# Greasy strands, charged rim: designing a binder for CheW

The target is the purine-binding chemotaxis protein CheW from Sporolactobacillaceae. CheW is an adaptor that links bacterial chemoreceptors to the kinase CheA. The site poses a mixed chemical problem: its strands offer isoleucines and valines that favor burial against a greasy partner, while arginines, lysines and glutamates sit close by. A binder has to cover the first group without mishandling the second.

Target sequence: MNNSEVKVIVFHLNNETYGVPIKQVISIERMQHITRVPHISDVVKGVMNLRGAIIPVIDMQKRFKMGEGKEIGETRIIIVESDDITVGLMVDKANVVAEIQSEAIGETPEIVGGLEAEYIIGIAKWQNDDLLILLNLQRVLTNEELEIVKQIEV

The binder is a 64-residue miniprotein that meets this site with two helices.

Starting design: MSEKEKEKKREIEEILDKFFDDQDELLEEQREYKKAGGDDSIFKEKREDLYEYYFGKAEIVEAQ

Computed backbone of the complex, before any changes:
């Protein structure tokens, strides 16, 4: 068990703190123009042109039913990749790296059943007793949304 | 917002601008390496080091 630490990019949605495994992060981008695409899922904000690649962008506040994300100066798009799928996660802020001990992740998620439990790898204590929610990026999208995203990469 | 907070915010914005520039350079380097037939998996660690350099130092980009 020599991989007892997980490095994460810390991001925020409202007053809640989340982490995404740094190994899955391709880049962290400033907010930029997102072209809306008809008939895409309600939580897919649209697509962006990132260095010639067309990347679907997920509004994470909308995905977690917190409201709609806002395009402000601290807004970031975290570009993540897993299993040949690349998406952008639109989040309120993303400017911290944390190392989380595997032992600190061992707590059972408070949410049981449903899609929310599948999104969460675990919960860890972070600075000043704040909680950080670790996300499973493979599970952030439904199977239908994954198929849509794969078609966009045409 | 106090003057102290405004000054700290400007410092963070300058650091973030440098981060974005360095990230762009690293990603371009990765793209060139891959086009030349290289195994670009080595750039994952380079990106992690970049993120830790800019966002792992509590005094520079401290969580609020």
């Amino acid at each position: 068990m020599n991989n007892s630490e997980v490095k994460v990019i810390v991001f925020h949605l409202n007053n809640e703190t989340y982490g995404v495994p740094i190994k899955q992060v391709i880049s962290i981008e400033r907010m930029q123009h997102i072209t809306r695409v008809p008939h895409i899922s309600d939580v897919v904000k649209g697509v962006m042109n990132l260095r010639g690649a067309i990347i679907p962008v997920i509004d994470m506040q909308k995905r977690f039913k917190m409201g709609e994300g806002k395009e402000i100066g601290e807004t970031r798009i975290i570009i993540v990749e897993s299993d040949d799928i690349t998406v952008g996660l639109m989040v309120d802020k993303a400017n911290v790296v944390a190392e989380i001990q595997s032992e600190a992740i061992g707590e059972t998620p408070e949410i049981v059943g449903g899609l929310e439990a599948e999104y969460i790898i675990g919960i860890a204590k972070w600075q000043n007793d704040d909680l950080l929610i670790l996300l499973n990026l493979q599970r952030v999208l439904t199977n239908e949304e994954l198929e849509i995203v794969k078609q966009i990469e045409v | 917002m106090s003057e102290k907070e405004k000054e700290k915010k400007r410092e963070i914005e300058e650091i973030l601008d440098k981060f974005f520039d360095d990230q762009d350079e690293l990603l371009e380097e990765q793209r060139e390496y891959k086009k030349a037939g290289g195994d670009d998996s080595i750039f994952k660690e380079k990106r992690e080091d970049l993120y830790e350099y800019y966002f792992g130092k509590a005094e520079i980009v401290e969580a609020q």

Every structure and every verdict here is computed, and no experiment stands behind them. The starting design is the first incumbent, and a mutation is carried forward only if its design comes out ahead.

## Lys9→Asn

This design swaps a long, positive side chain on helix 1 for a short, neutral one, and it comes out behind in the prediction. Neither Lys9 nor Asn9 has a steady contact with the target. The modelled pose shifts, and binder Phe55 loses a backbone-to-backbone hydrogen bond with target Val97, but the contacts don't show why the swap should matter. The incumbent stays.

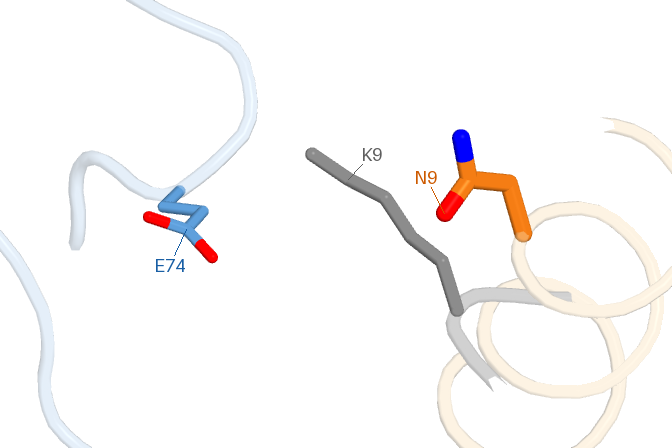
Lys9→Asn near target Glu74, with the old side chain in gray, the new one in orange and the target in blue. These views use one predicted model apiece and draw its polar contacts as dashes; only those that persist from model to model count as bonds in the text.

## Tyr51→His with Ala63→Phe

Both mutations are on helix 2, and together they fall far behind in the prediction, with no binding pose the model trusts. In the incumbent, Tyr51 sits against target Ile9, Ile22, Val25 and Ile28, and its side chain hydrogen-bonds to the backbone of Ile26. Ala63 has no steady contact. Histidine is more polar than tyrosine, a likely handicap among those aliphatic residues, though the pairing leaves the blame unsettled. The incumbent stays.

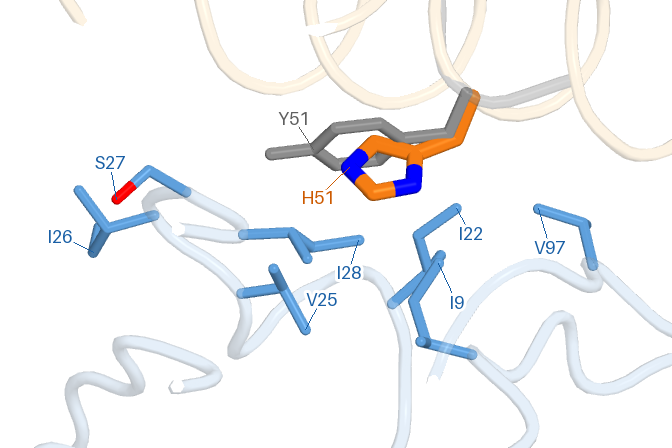
Tyr51→His laid onto the earlier design's pose, with target Ile9, Ile22, Val25, Ile26, Ser27, Ile28 and Val97.

## Leu16→Val with Phe20→Arg

This helix 1 pair also lands far behind in the prediction, again without a dependable pose. Leu16 only grazes target Arg76, whereas Phe20 lies against target Glu29, Arg30 and Arg76. An arginine at position 20 would bring positive charge toward two target arginines, so repulsion may contribute, but neither mutation is tested alone. The incumbent is unchanged.

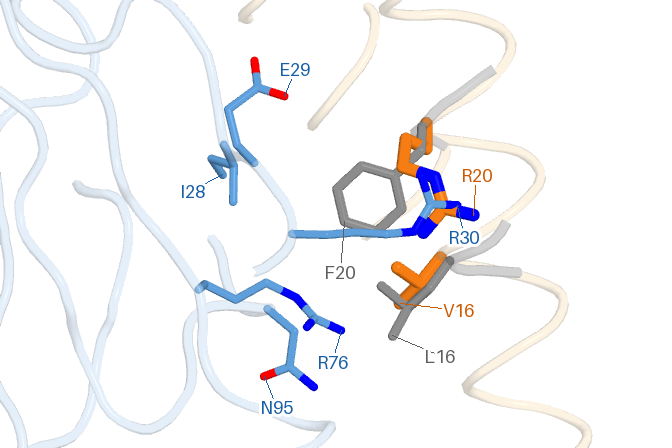
Leu16→Val and Phe20→Arg laid onto the earlier design's pose, with target Ile28, Glu29, Arg30, Arg76 and Asn95.

## Asp24→His with Arg47→Lys

With one mutation on each helix, this design comes out behind in the prediction. Asp24 forms a salt bridge with target Arg51, despite having the like-charged Glu29 nearby; His24 makes no steady contact. Lys47 keeps what Arg47 had: side-chain hydrogen bonds to the backbone of target Val25 and Ile26, and packing on Ile26. The lost salt bridge is a plausible cost, but the pose also shifts and contacts weaken elsewhere on helix 2. The incumbent holds.

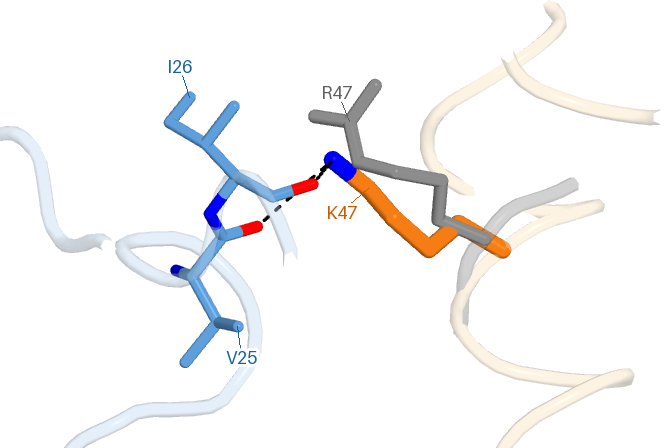
Arg47→Lys beside target Val25 and Ile26.

## Asp17→Glu

Here one acid replaces another on helix 1, and the design draws level with the incumbent in the prediction. Asp17 forms a salt bridge with target Arg30, and Glu17 does the same. Keeping the negative charge probably explains why so little changes, even though glutamate is longer. A level result replaces nothing, so Asp17 remains.

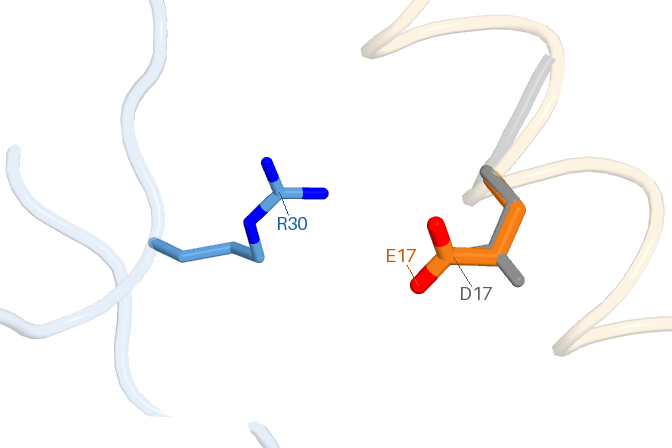
Asp17→Glu facing target Arg30.

## Asp17→Asn with Glu48→Lys

This pair drops far behind in the prediction, and the model offers no pose worth relying on. Asn17 lacks the charge needed for the salt bridge with target Arg30. On helix 2, Glu48 rests against target Ile22, in a neighborhood that includes target Lys7 and Lys23, so a lysine there may be repelled. The two effects can't be separated here. The incumbent stays.

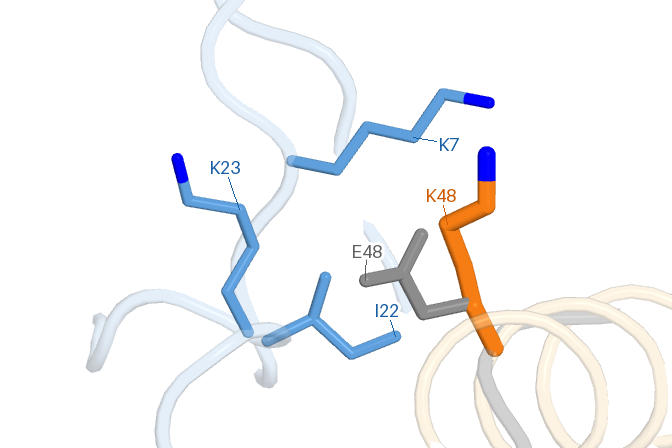
Glu48→Lys near target Lys7, Ile22 and Lys23.

## Glu52→Leu

Replacing this helix 2 acid with a greasy residue leaves the design level with the incumbent in the prediction. Glu52 pairs with target Lys7 but also sits near target Glu99, a like charge. Leu52 gives up both and packs on target Val97 instead. The gain and the loss may roughly cancel. Glu52 is kept for now.

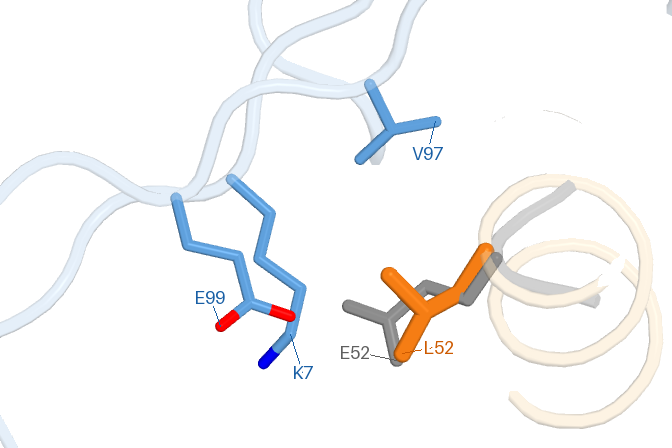
Glu52→Leu with target Lys7, Val97 and Glu99.

## Glu48→Arg

This single mutation on helix 2 comes out far behind in the prediction, and confidence in the pose collapses. Glu48 packs on target Ile22 in the incumbent. Arginine reverses the charge at a spot close to target Lys7 and Lys23, so repulsion is again a reasonable inference, this time with no second mutation to confuse matters. The incumbent stays.

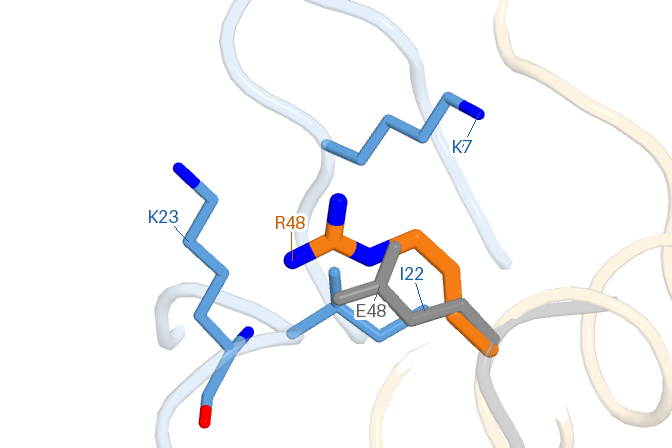
Glu48→Arg laid onto the earlier design's pose, with target Lys7, Ile22 and Lys23.

## Gln23→Met

Another single mutation, this one on helix 1, also finishes far behind in the prediction, with no trustworthy pose. Gln23 packs on target Ser27, and its side chain hydrogen-bonds to the backbone of target Ile28. Methionine is similar in length but can't form that kind of hydrogen bond, which probably accounts for much of the drop. Gln23 stays.

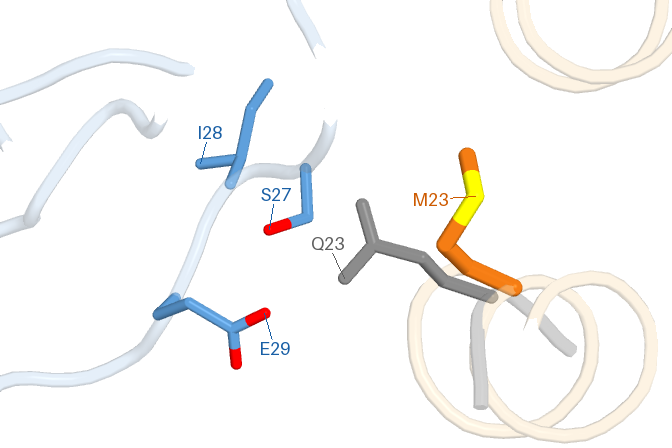
Gln23→Met laid onto the earlier design's pose, with target Ser27, Ile28 and Glu29.

## Glu52→Ala

Trimming Glu52 to a small, neutral residue brings the design out ahead in the prediction, and Ala52 joins the incumbent. The salt bridge with target Lys7 goes, as does the like charge near target Glu99, leaving only a light touch on target Val97. Phe55 also loses its backbone-to-backbone hydrogen bond with Val97. Since Leu52 removed the same charge without a gain, the small size of alanine may be what helps.

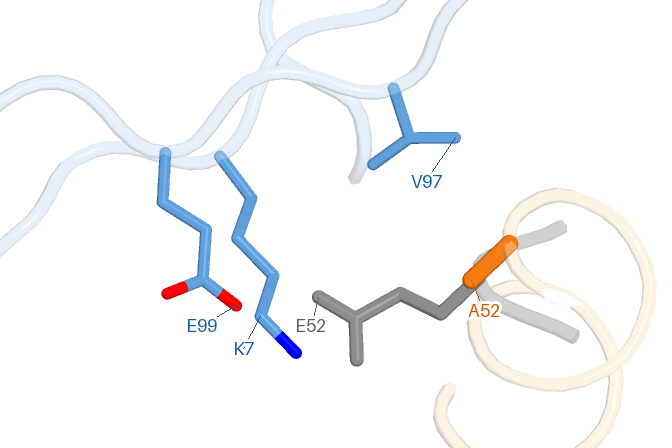
Glu52→Ala with target Lys7, Val97 and Glu99.

## Tyr51→Glu

Placing an acid at the center of the helix 2 contact puts this design behind in the prediction. Tyr51 packs on target Ile9, Ile22, Val25 and Ile28; Glu51 keeps only Ile9 and Ile22. New contacts appear elsewhere, with Leu16 on target Asn95 and Lys44 hydrogen-bonding to the backbone of target Lys23, but they don't make up the difference. A charged group is likely a poor match for this greasy surface. Tyr51 stays.

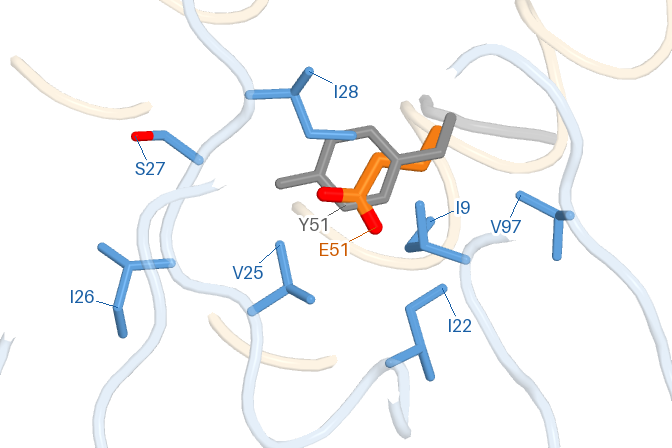
Tyr51→Glu among target Ile9, Ile22, Val25, Ile26, Ser27, Ile28 and Val97.

## Arg31→Val

This helix 1 mutation leaves the design level with the incumbent in the prediction. Arg31 only brushes target Arg51, and Val31 has no steady contact at all. With so little interaction to lose, a flat result is unsurprising. Arg31 is retained.

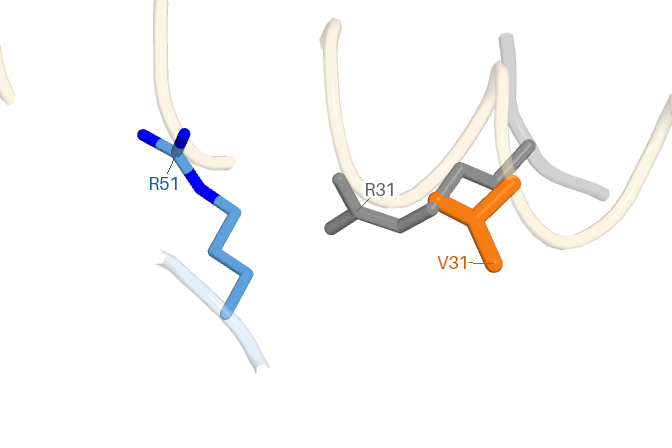
Arg31→Val near target Arg51.

## Leu27→Gln with Phe55→Ile

One mutation on each helix sends this design far behind in the prediction, with no pose to trust. Leu27 lightly touches target Ile26, Ser27 and Arg51. Phe55 does more, packing on target Ile28, Asn95, Val96 and Val97. Isoleucine is still greasy but smaller and not aromatic, so it may cover less of that surface. How much Leu27→Gln adds is unknown. The incumbent stays.

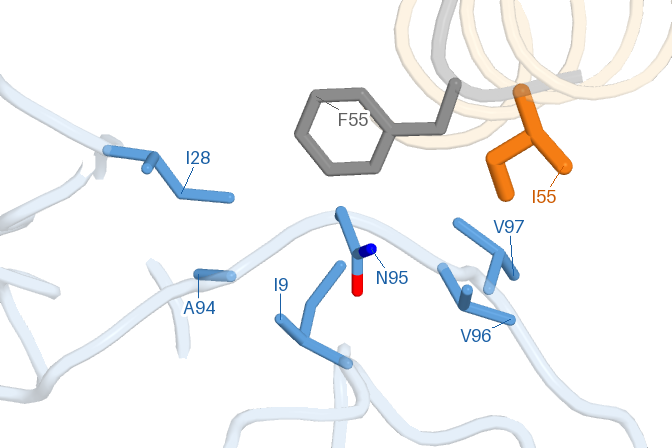
Phe55→Ile laid onto the earlier design's pose, with target Ile9, Ile28, Ala94, Asn95, Val96 and Val97.

## Gln23→Asn with Ala52→Val

This design comes out behind in the prediction. Asn23 still hydrogen-bonds, but to target Ser27 and Glu29 rather than to the backbone of Ile28. Val52 touches target Val97 as lightly as Ala52 does. Asparagine is shorter than glutamine, which may be why the original bond is lost, though the bulkier residue at 52 could also play a part. The incumbent keeps Gln23 and Ala52.

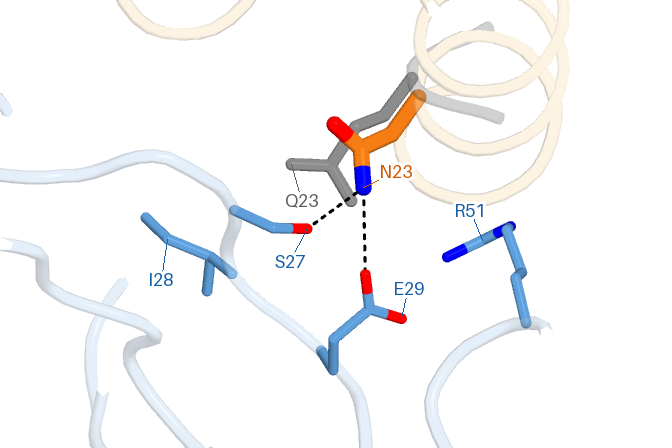
Gln23→Asn with target Ser27, Ile28, Glu29 and Arg51.

## Leu16→Tyr with Tyr51→Phe

With one mutation on each helix, this design comes out ahead in the prediction and becomes the incumbent. Phe51 keeps the packing on target Ile9, Ile22, Val25 and Ile28 and adds Ser27. Tyr16 makes light contact with target Arg76 and Asn95, and Ala52 now packs on target Val97. Losing a polar hydroxyl among aliphatic residues plausibly suits position 51, but the pair doesn't reveal which mutation matters more.

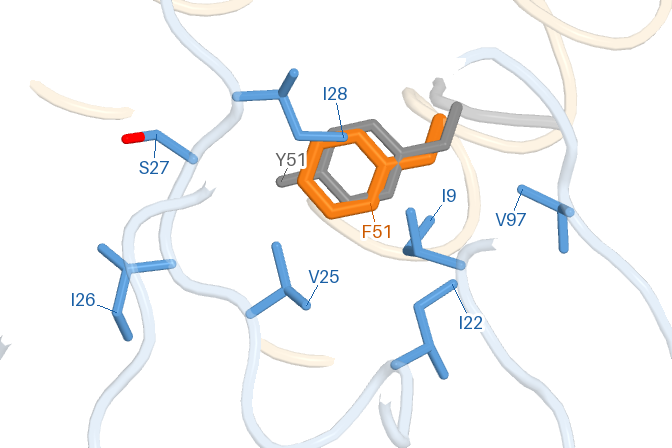
Tyr51→Phe among target Ile9, Ile22, Val25, Ile26, Ser27, Ile28 and Val97.

## Gly38→Leu with Arg47→Lys

This design comes out level with the incumbent in the prediction. Position 38, in the loop, has no steady target contact with either residue. Lys47 keeps a side-chain hydrogen bond to the backbone of target Ile26 but loses the one to Val25 and the packing on Ile26. Both residues at 47 are positive and able to hydrogen-bond, which may soften the change. Neither mutation is carried forward.

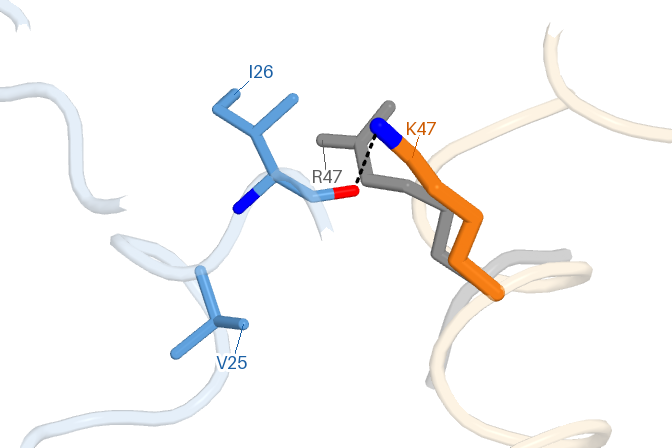
Arg47→Lys beside target Val25 and Ile26.

## The overall best

The best design carries Leu16→Tyr, Tyr51→Phe and Glu52→Ala. It comes out far ahead of the starting design in the prediction, with a confidently modelled interface.

Final design: MSEKEKEKKREIEEIYDKFFDDQDELLEEQREYKKAGGDDSIFKEKREDLFAYYFGKAEIVEAQ

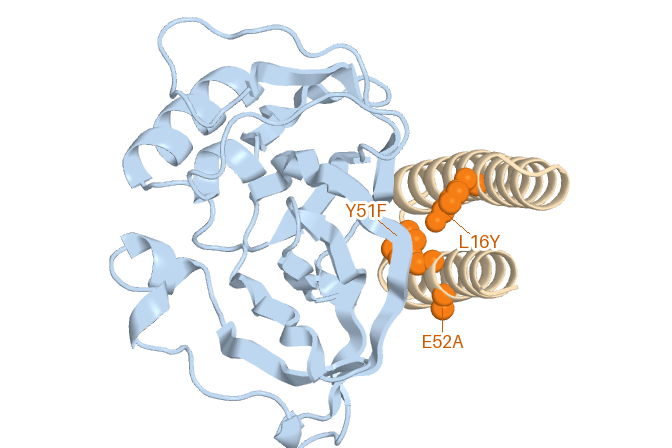
The whole final complex, with the target in pale blue, the binder in pale orange and the side chains that differ from the start as orange spheres.

## What this target wants from a binder

The predictions favor a greasy, aromatic center on helix 2. Position 51 faces target Ile9, Ile22, Val25 and Ile28, and phenylalanine belongs to the best design there. Glutamate falls behind by itself, and histidine does so in a pair. Phe55 and Phe20 also look worth keeping, although their replacements were only tried alongside other mutations.

Around that center, charge needs to match. Position 17 suits an acid facing target Arg30, and aspartate and glutamate serve equally well. Asp24 probably earns its place opposite target Arg51, though that evidence comes from a pair. At position 48, avoid positive charge: arginine alone is enough to sink the prediction.

Position 23 favors glutamine, whose side chain reaches the backbone of target Ile28; methionine fares far worse. Position 47 appears to tolerate lysine in place of arginine, at least beside Gly38→Leu. At position 52, small alanine is favored over glutamate or leucine, a reminder that a salt bridge isn't always worth keeping.

Finally, a lack of contact doesn't make a position free to change. Arg31→Val costs nothing noticeable, yet Lys9→Asn falls behind for reasons the contacts don't reveal.